# Tuning a minibinder against an ASCH domain-containing protein

The binder covered a surface made mostly of loops, bordered by short stretches of helix and strand, where hydrophobic side chains lay among polar ones. This surface belonged to an ASCH domain-containing protein, and the binder was a helical chain of 87 residues.

Target sequence: MKTLKLTLKKQWFDMILFGQKTEEYREVKDYWVNRLCIKYPKNVIAVGSQLTHKHLGQQFDLDKFDLIEFTNGYNKKSPQVTLECKGIEIGIGKTGWGAIENEIYFIIKLGSEVSRKNCL

Starting binder: MTKREKLILLKIGELGLKVAQGDKEAEKELIVFAKQFAKSIRKNVIKNKIDKEAKKAFKEFLREIKDGKIKSGEKLKKAAEEILKEI

Computed backbone of the complex, before any changes:
């Protein structure tokens, strides 16, 4: 099983822990592309055949993660929760969950809680 | 092109397919992504060369929307027209 490990500020961590927030967001920048994508993806068929694999050169696909592990802080005793990953996509986030309006994100879709550690 | 620009263009292709299938939420999202890619085109004309074939494919896609070859609502058609004037 493949686990994506992320840190979160308390506000967003608590919303995820209590089931209020079902998505997490990351900027579409090189650091996150390198962590969340694999090279040499399958061909993409675009309407009108304008946006194909050959137009984009080397294409990227989103990597598969089975679990997401969130930690609130940087200590061994920091609160931690692990959830099933329902997938990652590129899109627009929800402002109530920390996204900026009309900004593009990697959207990490959260599933059921698997475990928690050091949560009060 | 940057990795971000490639991913945006890939998403535009995905959204274009959904728009052709009648997905109205995809139309709203496509407007945002198309504007972001257009911004990158304008920046790259000044500072760096963008892939000419990617730009050509994007412009032709927008023309298909504008001209009704891809069925869409008026907001998306208008956005395509405006972007084409700017790039």
């Amino acid at each position: 099983m493949k686990t994506l490990k992320l840190t979160l500020k308390k506000q967003w961590f608590d919303m995820i822990l209590f089931g209020q927030k079902t998505e997490e967001y990351r900027e579409v920048k090189d650091y996150w592309v390198n962590r969340l994508c694999i090279k040499y993806p399958k061909n993409v068929i675009a309407v009108g055949s304008q946006l194909t694999h050959k137009h984009l050169g080397q294409q990227f696909d989103l990597d598969k993660f089975d679990l997401i592990e969130f930690t609130n802080g940087y200590n061994k005793k920091s609160p931690q929760v692990t959830l099933e990953c329902k997938g990652i996509e590129i899109g627009i986030g929800k402002t109530g969950w920390g996204a900026i309006e009309n900004e593009i994100y990697f959207i990490i879709k959260l599933g059921s809680e698997v475990s928690r550690k050091n949560c009060l | 092109m940057t990795k971000r620009e490639k991913l945006i263009l890939l998403k535009i292709g995905e959204l274009g397919l959904k728009v052709a299938q009648g997905d109205k939420e995809a139309e709203k999202e496509l407007i945002v992504f198309a504007k972001q890619f257009a911004k990158s085109i304008r920046k790259n004309v000044i500072k760096n060369k963008i892939d000419k074939e990617a730009k050509k494919a994007f412009k032709e896609f927008l023309r298909e929307i504008k001209d009704g070859k891809i069925k869409s609502g008026e907001k998306l058609k208008k956005a395509a027209e405006e972007i084409l004037k700017e790039i």

Every structure and outcome here came from computation, and no affinity was measured. Each round made replacements in the parent, the best binder up to that point, and was judged against it.

## Round 1: F33Y

As a result of F33Y, much of the predicted affinity was lost. Phe33, on the binder's second helix, had packed against the target's Ile90, Gly91 and Ile104. With tyrosine, no reliable pose emerged, perhaps because this nonpolar patch could not accommodate the added hydroxyl.

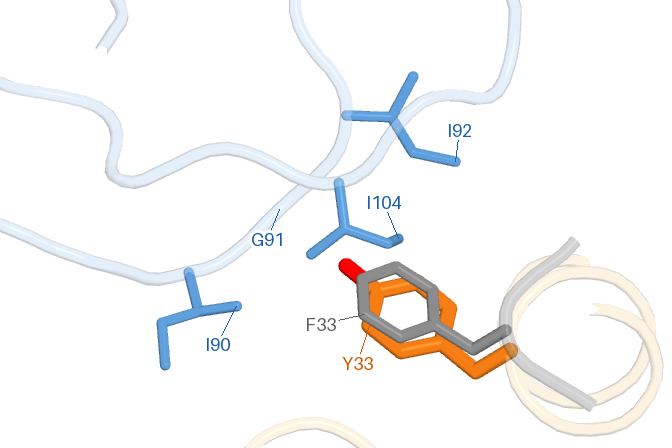
F33Y beside target Ile90, Gly91, Ile92 and Ile104, with the old side chain gray, the new one orange and the target's residues blue. Each close-up shows one of several predicted models, with close polar atoms joined by dashes; the discussion ignores those that don't recur across predictions.

## Round 2: F33L

F33L appeared to impair modeled binding. Leucine reached target Ile92 and kept Ile104 but let go of Ile90 and Gly91. Despite new contacts elsewhere, the binder's Lys3 and Arg4 also lost their hydrogen bonds. A branched side chain probably covered this patch less well than a flat ring.

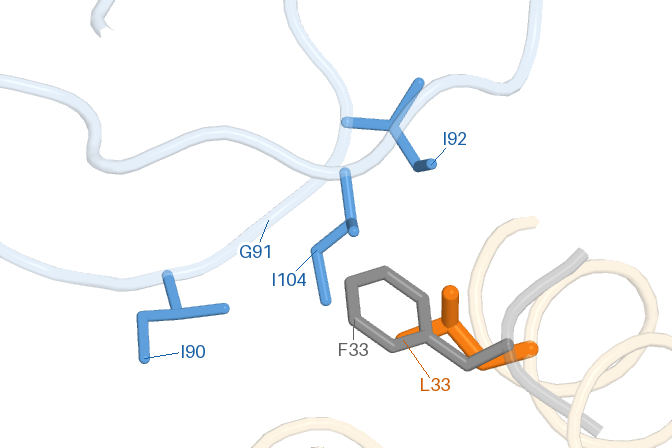
F33L beside target Ile90, Gly91, Ile92 and Ile104.

## Round 3: K6I

Once K6I was introduced, the predicted interaction strengthened. Lys6, on the binder's first helix, had only grazed target Phe60, whereas isoleucine packed against Pro41. Proline's nonpolar ring likely suited a hydrophobic neighbor better than a flexible, charged one. This variant became the parent.

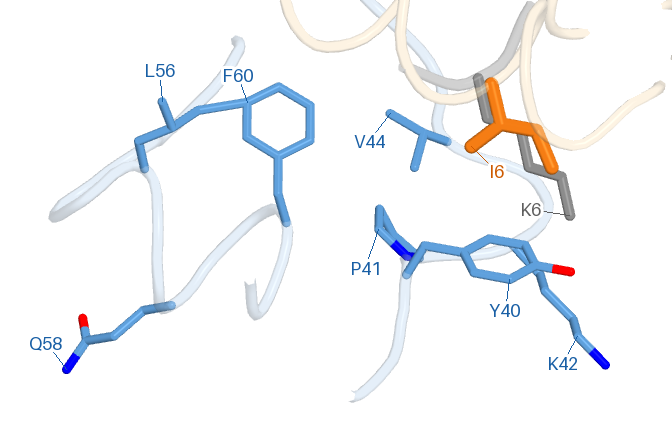
K6I near target Pro41, Val44 and Phe60.

## Round 4: L9F

With L9F, computed affinity was neither clearly gained nor lost. On the first helix, Leu9 had brushed target Val44 and Ala46, while phenylalanine packed against both and against Leu51. The larger ring fitted, but its added contacts brought no evident benefit, and the parent stood.

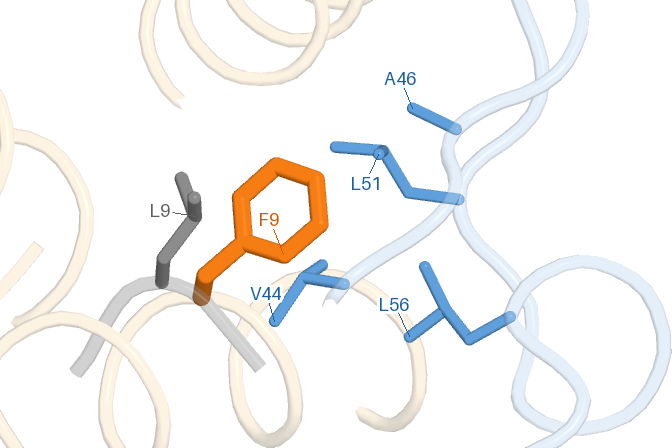
L9F near target Val44, Ala46 and Leu51.

## Round 5: L7Y

L7Y appeared to impair modeled binding severely. The first helix's Leu7 had nestled among target Val33, Phe60 and Ile90, and the variant had no dependable pose. Tyrosine may have been too bulky or too polar for that hydrophobic site.

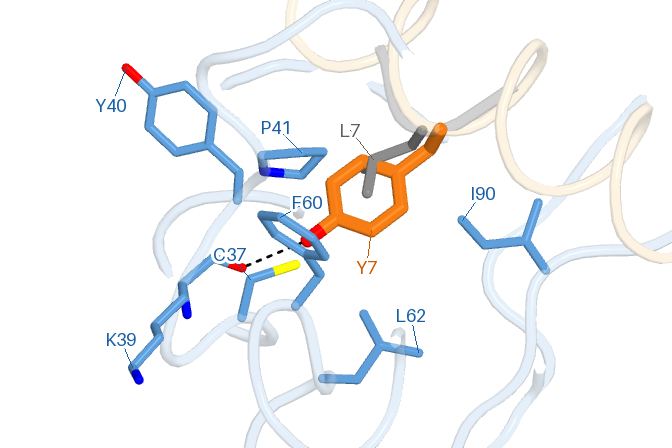
L7Y near target Tyr40, Phe60 and Ile90.

## Round 6: I6V, L7Y and F33N

Once I6V, L7Y and F33N were introduced, the predicted interaction weakened sharply, leaving no trustworthy pose. All three altered binder residues had made hydrophobic contacts. L7Y had been very damaging alone, so the effects of the shorter valine and polar asparagine could not be separated.

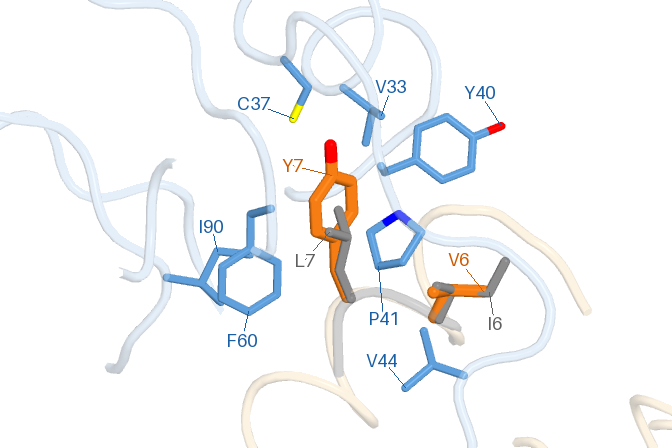
L7Y and I6V near target Val33, Pro41, Phe60 and Ile90, with the variant laid onto the parent's pose.

## Round 7: E29I

E29I left predicted affinity about where it was. On the second helix, Glu29 had skimmed target Ile90, Gly91 and Ile92, and isoleucine only skimmed Ile92. Neither seemed engaged enough for its chemistry to matter much, and the parent was kept.

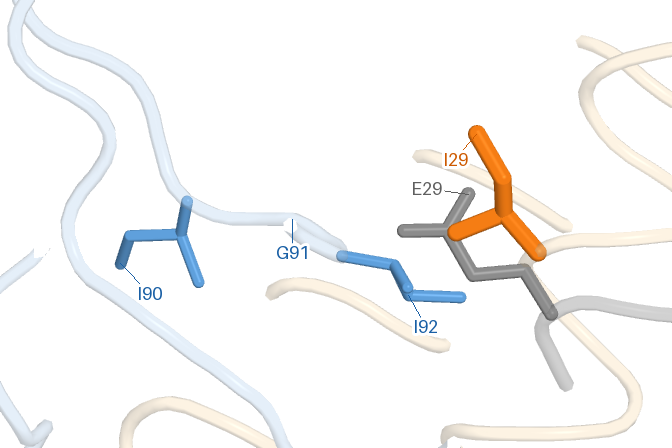
E29I near target Ile90, Gly91 and Ile92.

## Round 8: F33K

F33K appeared to impair modeled binding greatly. The ring that had covered target Ile90, Gly91, Ile92 and Ile104 was gone, and no convincing pose remained. Placing a charge against these nonpolar residues was probably costly.

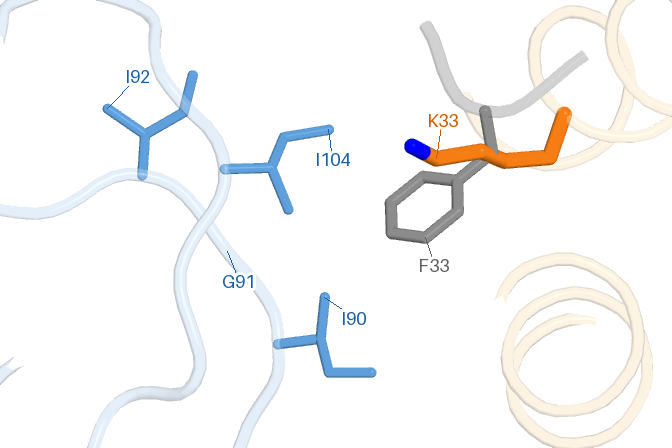
F33K beside target Ile90, Gly91, Ile92 and Ile104.

## Round 9: L10I, V32L and Q36E

Once L10I, V32L and Q36E were introduced, the predicted interaction weakened. On the first helix, Leu10 had packed against target Pro41, Gln59 and Phe60, but isoleucine kept only Gln59. The binder's Ile6 also lost Pro41, while positions 32 and 36 kept their partners. Poorer coverage of Pro41 was a plausible cause, though no replacement was tested alone.

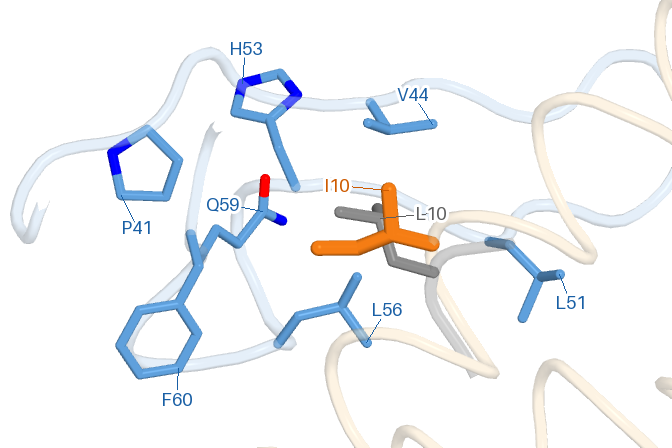
L10I near target Pro41, Gln59 and Phe60.

## Round 10: L9F, E29I and Q36D

As a result of L9F, E29I and Q36D, predicted affinity was gained. The binder's Phe9 packed against target Val44, Leu51 and His55, improving on leucine's glancing contacts. Ile29 still only brushed target Ile92, and Asp36, on the second helix, met Ile104 as glutamine had. Since L9F and E29I had each been neutral, the gain could have come from Q36D or from the combination. All three entered the new parent.

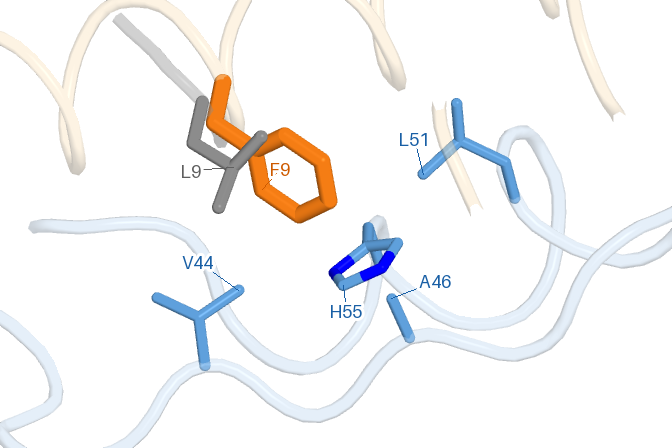
L9F near target Val44, Ala46, Leu51 and His55.

## Round 11: K3Q, E14I and I50V

Together, K3Q, E14I and I50V appeared to impair modeled binding badly. Early in the first helix, Lys3 had packed against target Val33 and Tyr40 and hydrogen-bonded to Asn34. Glutamine kept Val33 but bonded to Tyr40 instead. Binder position 14 lost a faint touch on target Leu56, while Val50, on the third helix, gained target Ile45. Losing the Asn34 bond may have contributed, but that change was not isolated.

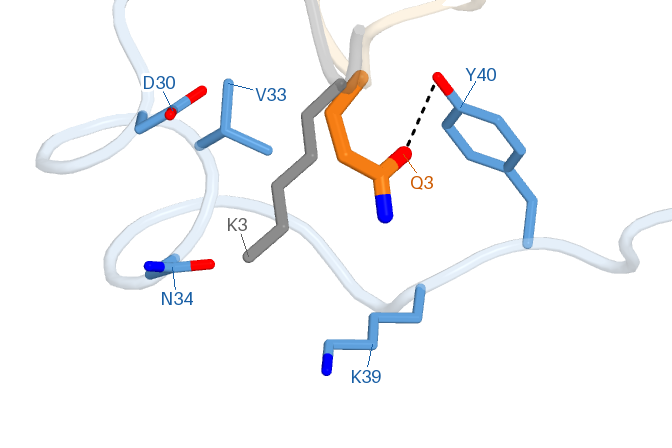
K3Q near target Val33, Asn34 and Tyr40.

## Round 12: K3I, E14M and G16W

Once K3I, E14M and G16W were introduced, the predicted interaction weakened drastically, and no pose was credible. Isoleucine's side chain could not reproduce Lys3's bond to target Asn34, and tryptophan added great bulk where the binder's Gly16 had grazed target Thr52. Either could have mattered, as could the loss of binder Glu14.

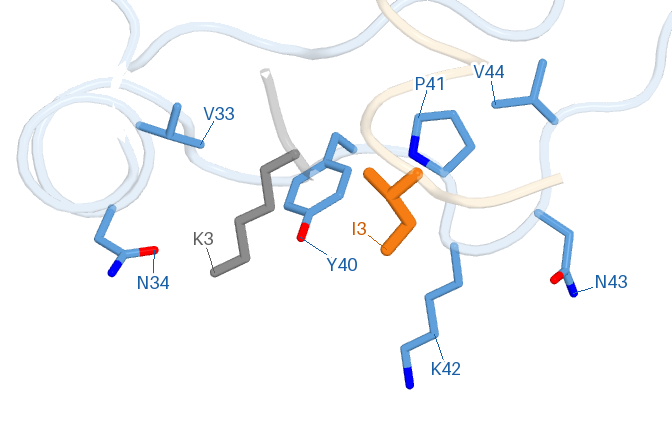
K3I near target Val33, Asn34 and Tyr40, with the variant laid onto the parent's pose.

## Round 13: V32L and E53G

With V32L and E53G, a great deal of computed affinity was lost. Binder position 32 still packed against target Ile92 and Asn102, and position 53 still skimmed Ala46, so contacts did not explain the drop. Glycine might have destabilized the binder's third helix, although V32L had also been part of round 9's decline.

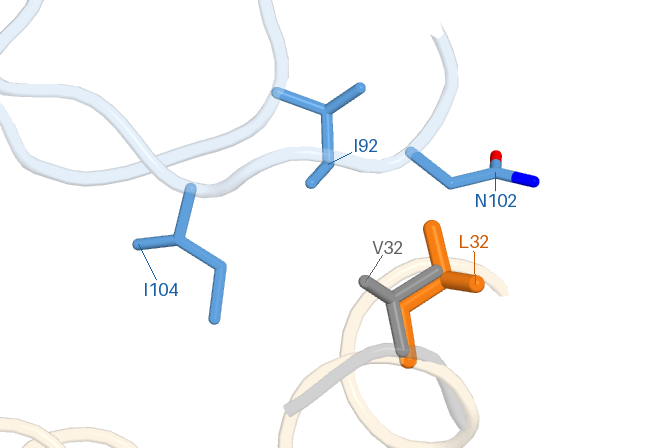
V32L near target Ile92, Asn102 and Ile104.

## Round 14: A34I and V45P

A34I and V45P appeared to leave modeled binding essentially unaffected. Neither site, on the binder's second helix and in a loop respectively, steadily touched the target before or after. The binder's Phe33 regained target Ile92, but the parent was retained.

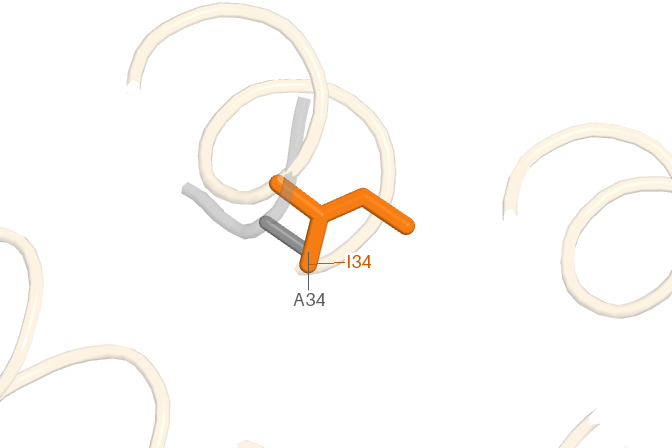
A34I, with no target residue close enough to be drawn.

## Round 15: F9E, F33M and A54F

Once F9E, F33M and A54F were introduced, the predicted interaction weakened greatly. The pose shifted, and binder Glu9 held none of phenylalanine's contacts with target Val44, Leu51 and His55. Met33 kept its predecessor's partners, and position 54 stayed off the interface. Putting a charge on a largely hydrophobic patch was a likely, though unisolated, cause.

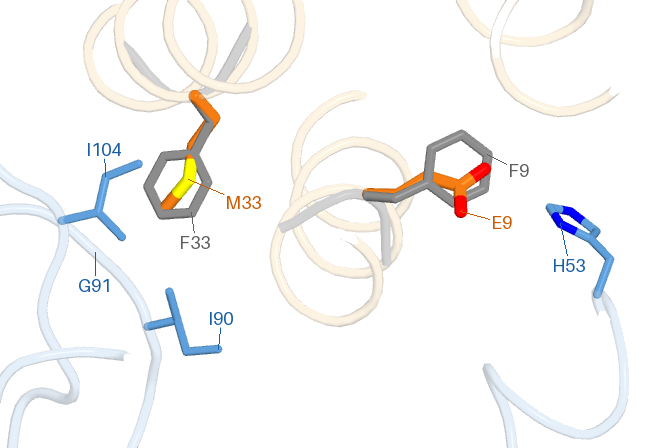
F33M and F9E with target His53, Ile90, Gly91 and Ile104, the old binder laid onto the new pose.

## Round 16: A34I and R42A

As a result of A34I and R42A, predicted affinity rose. Neither second-helix position steadily contacted the target, before or after. Elsewhere, the binder's Phe9 traded target Leu51 for packing and a backbone hydrogen bond with Gln50, which binder Ile12 also reached. The effect was presumably indirect, and neither replacement was tried alone. Both were kept.

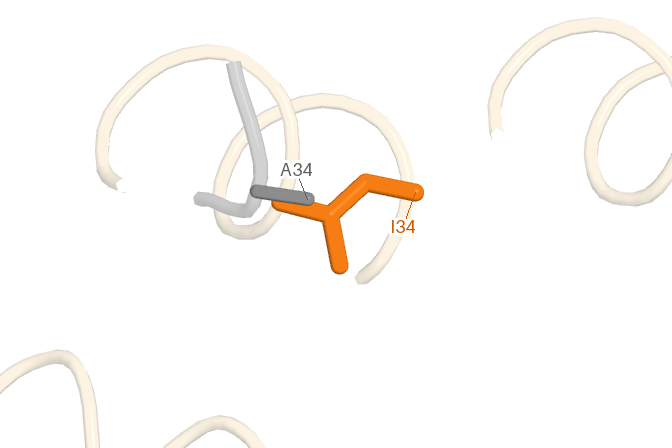
A34I, with no target residue near enough to be shown.

## The resulting design

The best binder carried K6I, L9F, E29I, A34I, Q36D and R42A. It was predicted to bind far better than the starting design, and its interface was modeled with confidence.

Final binder: MTKREILIFLKIGELGLKVAQGDKEAEKILIVFIKDFAKSIAKNVIKNKIDKEAKKAFKEFLREIKDGKIKSGEKLKKAAEEILKEI

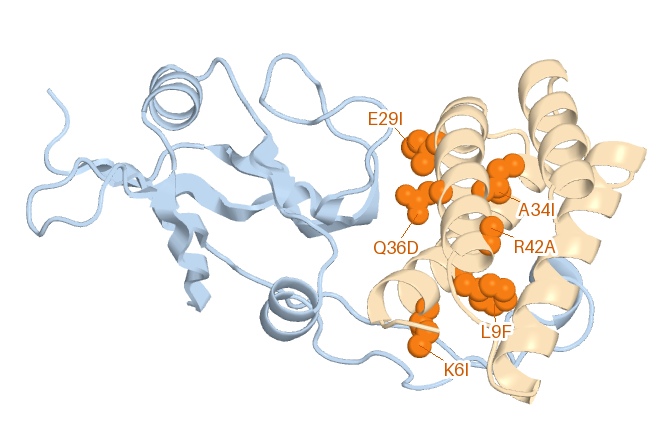
The whole final complex, with the target pale blue, the binder pale orange and side chains that differ from the start as orange spheres.

## What this target wanted from a binder

The predictions favored two hydrophobic anchors on the binder: Leu7 against target Val33, Phe60, Ile90 and Phe106, and Phe33 over Ile90, Gly91 and Ile104. Tyrosine was poorly tolerated at both, and neither leucine nor lysine could stand in for Phe33.

Around target Pro41, they favored isoleucine over lysine at binder position 6 and, less certainly, keeping Leu10. Binder position 9 accepted leucine or phenylalanine near target Val44. Evidence from combined replacements also supported keeping the binder's Lys3, which hydrogen-bonded to target Asn34, and its compact Val32 beside target Ile92 and Asn102. In the final model, the third helix added Phe61 against target Gln50 and Leu51, and Glu64 bonded to Ser49.

Overall, the predictions favored close nonpolar packing edged by hydrogen bonds. They argued against polar or charged groups at the anchors and, more tentatively, against a charge at binder position 9 or a glycine at position 53.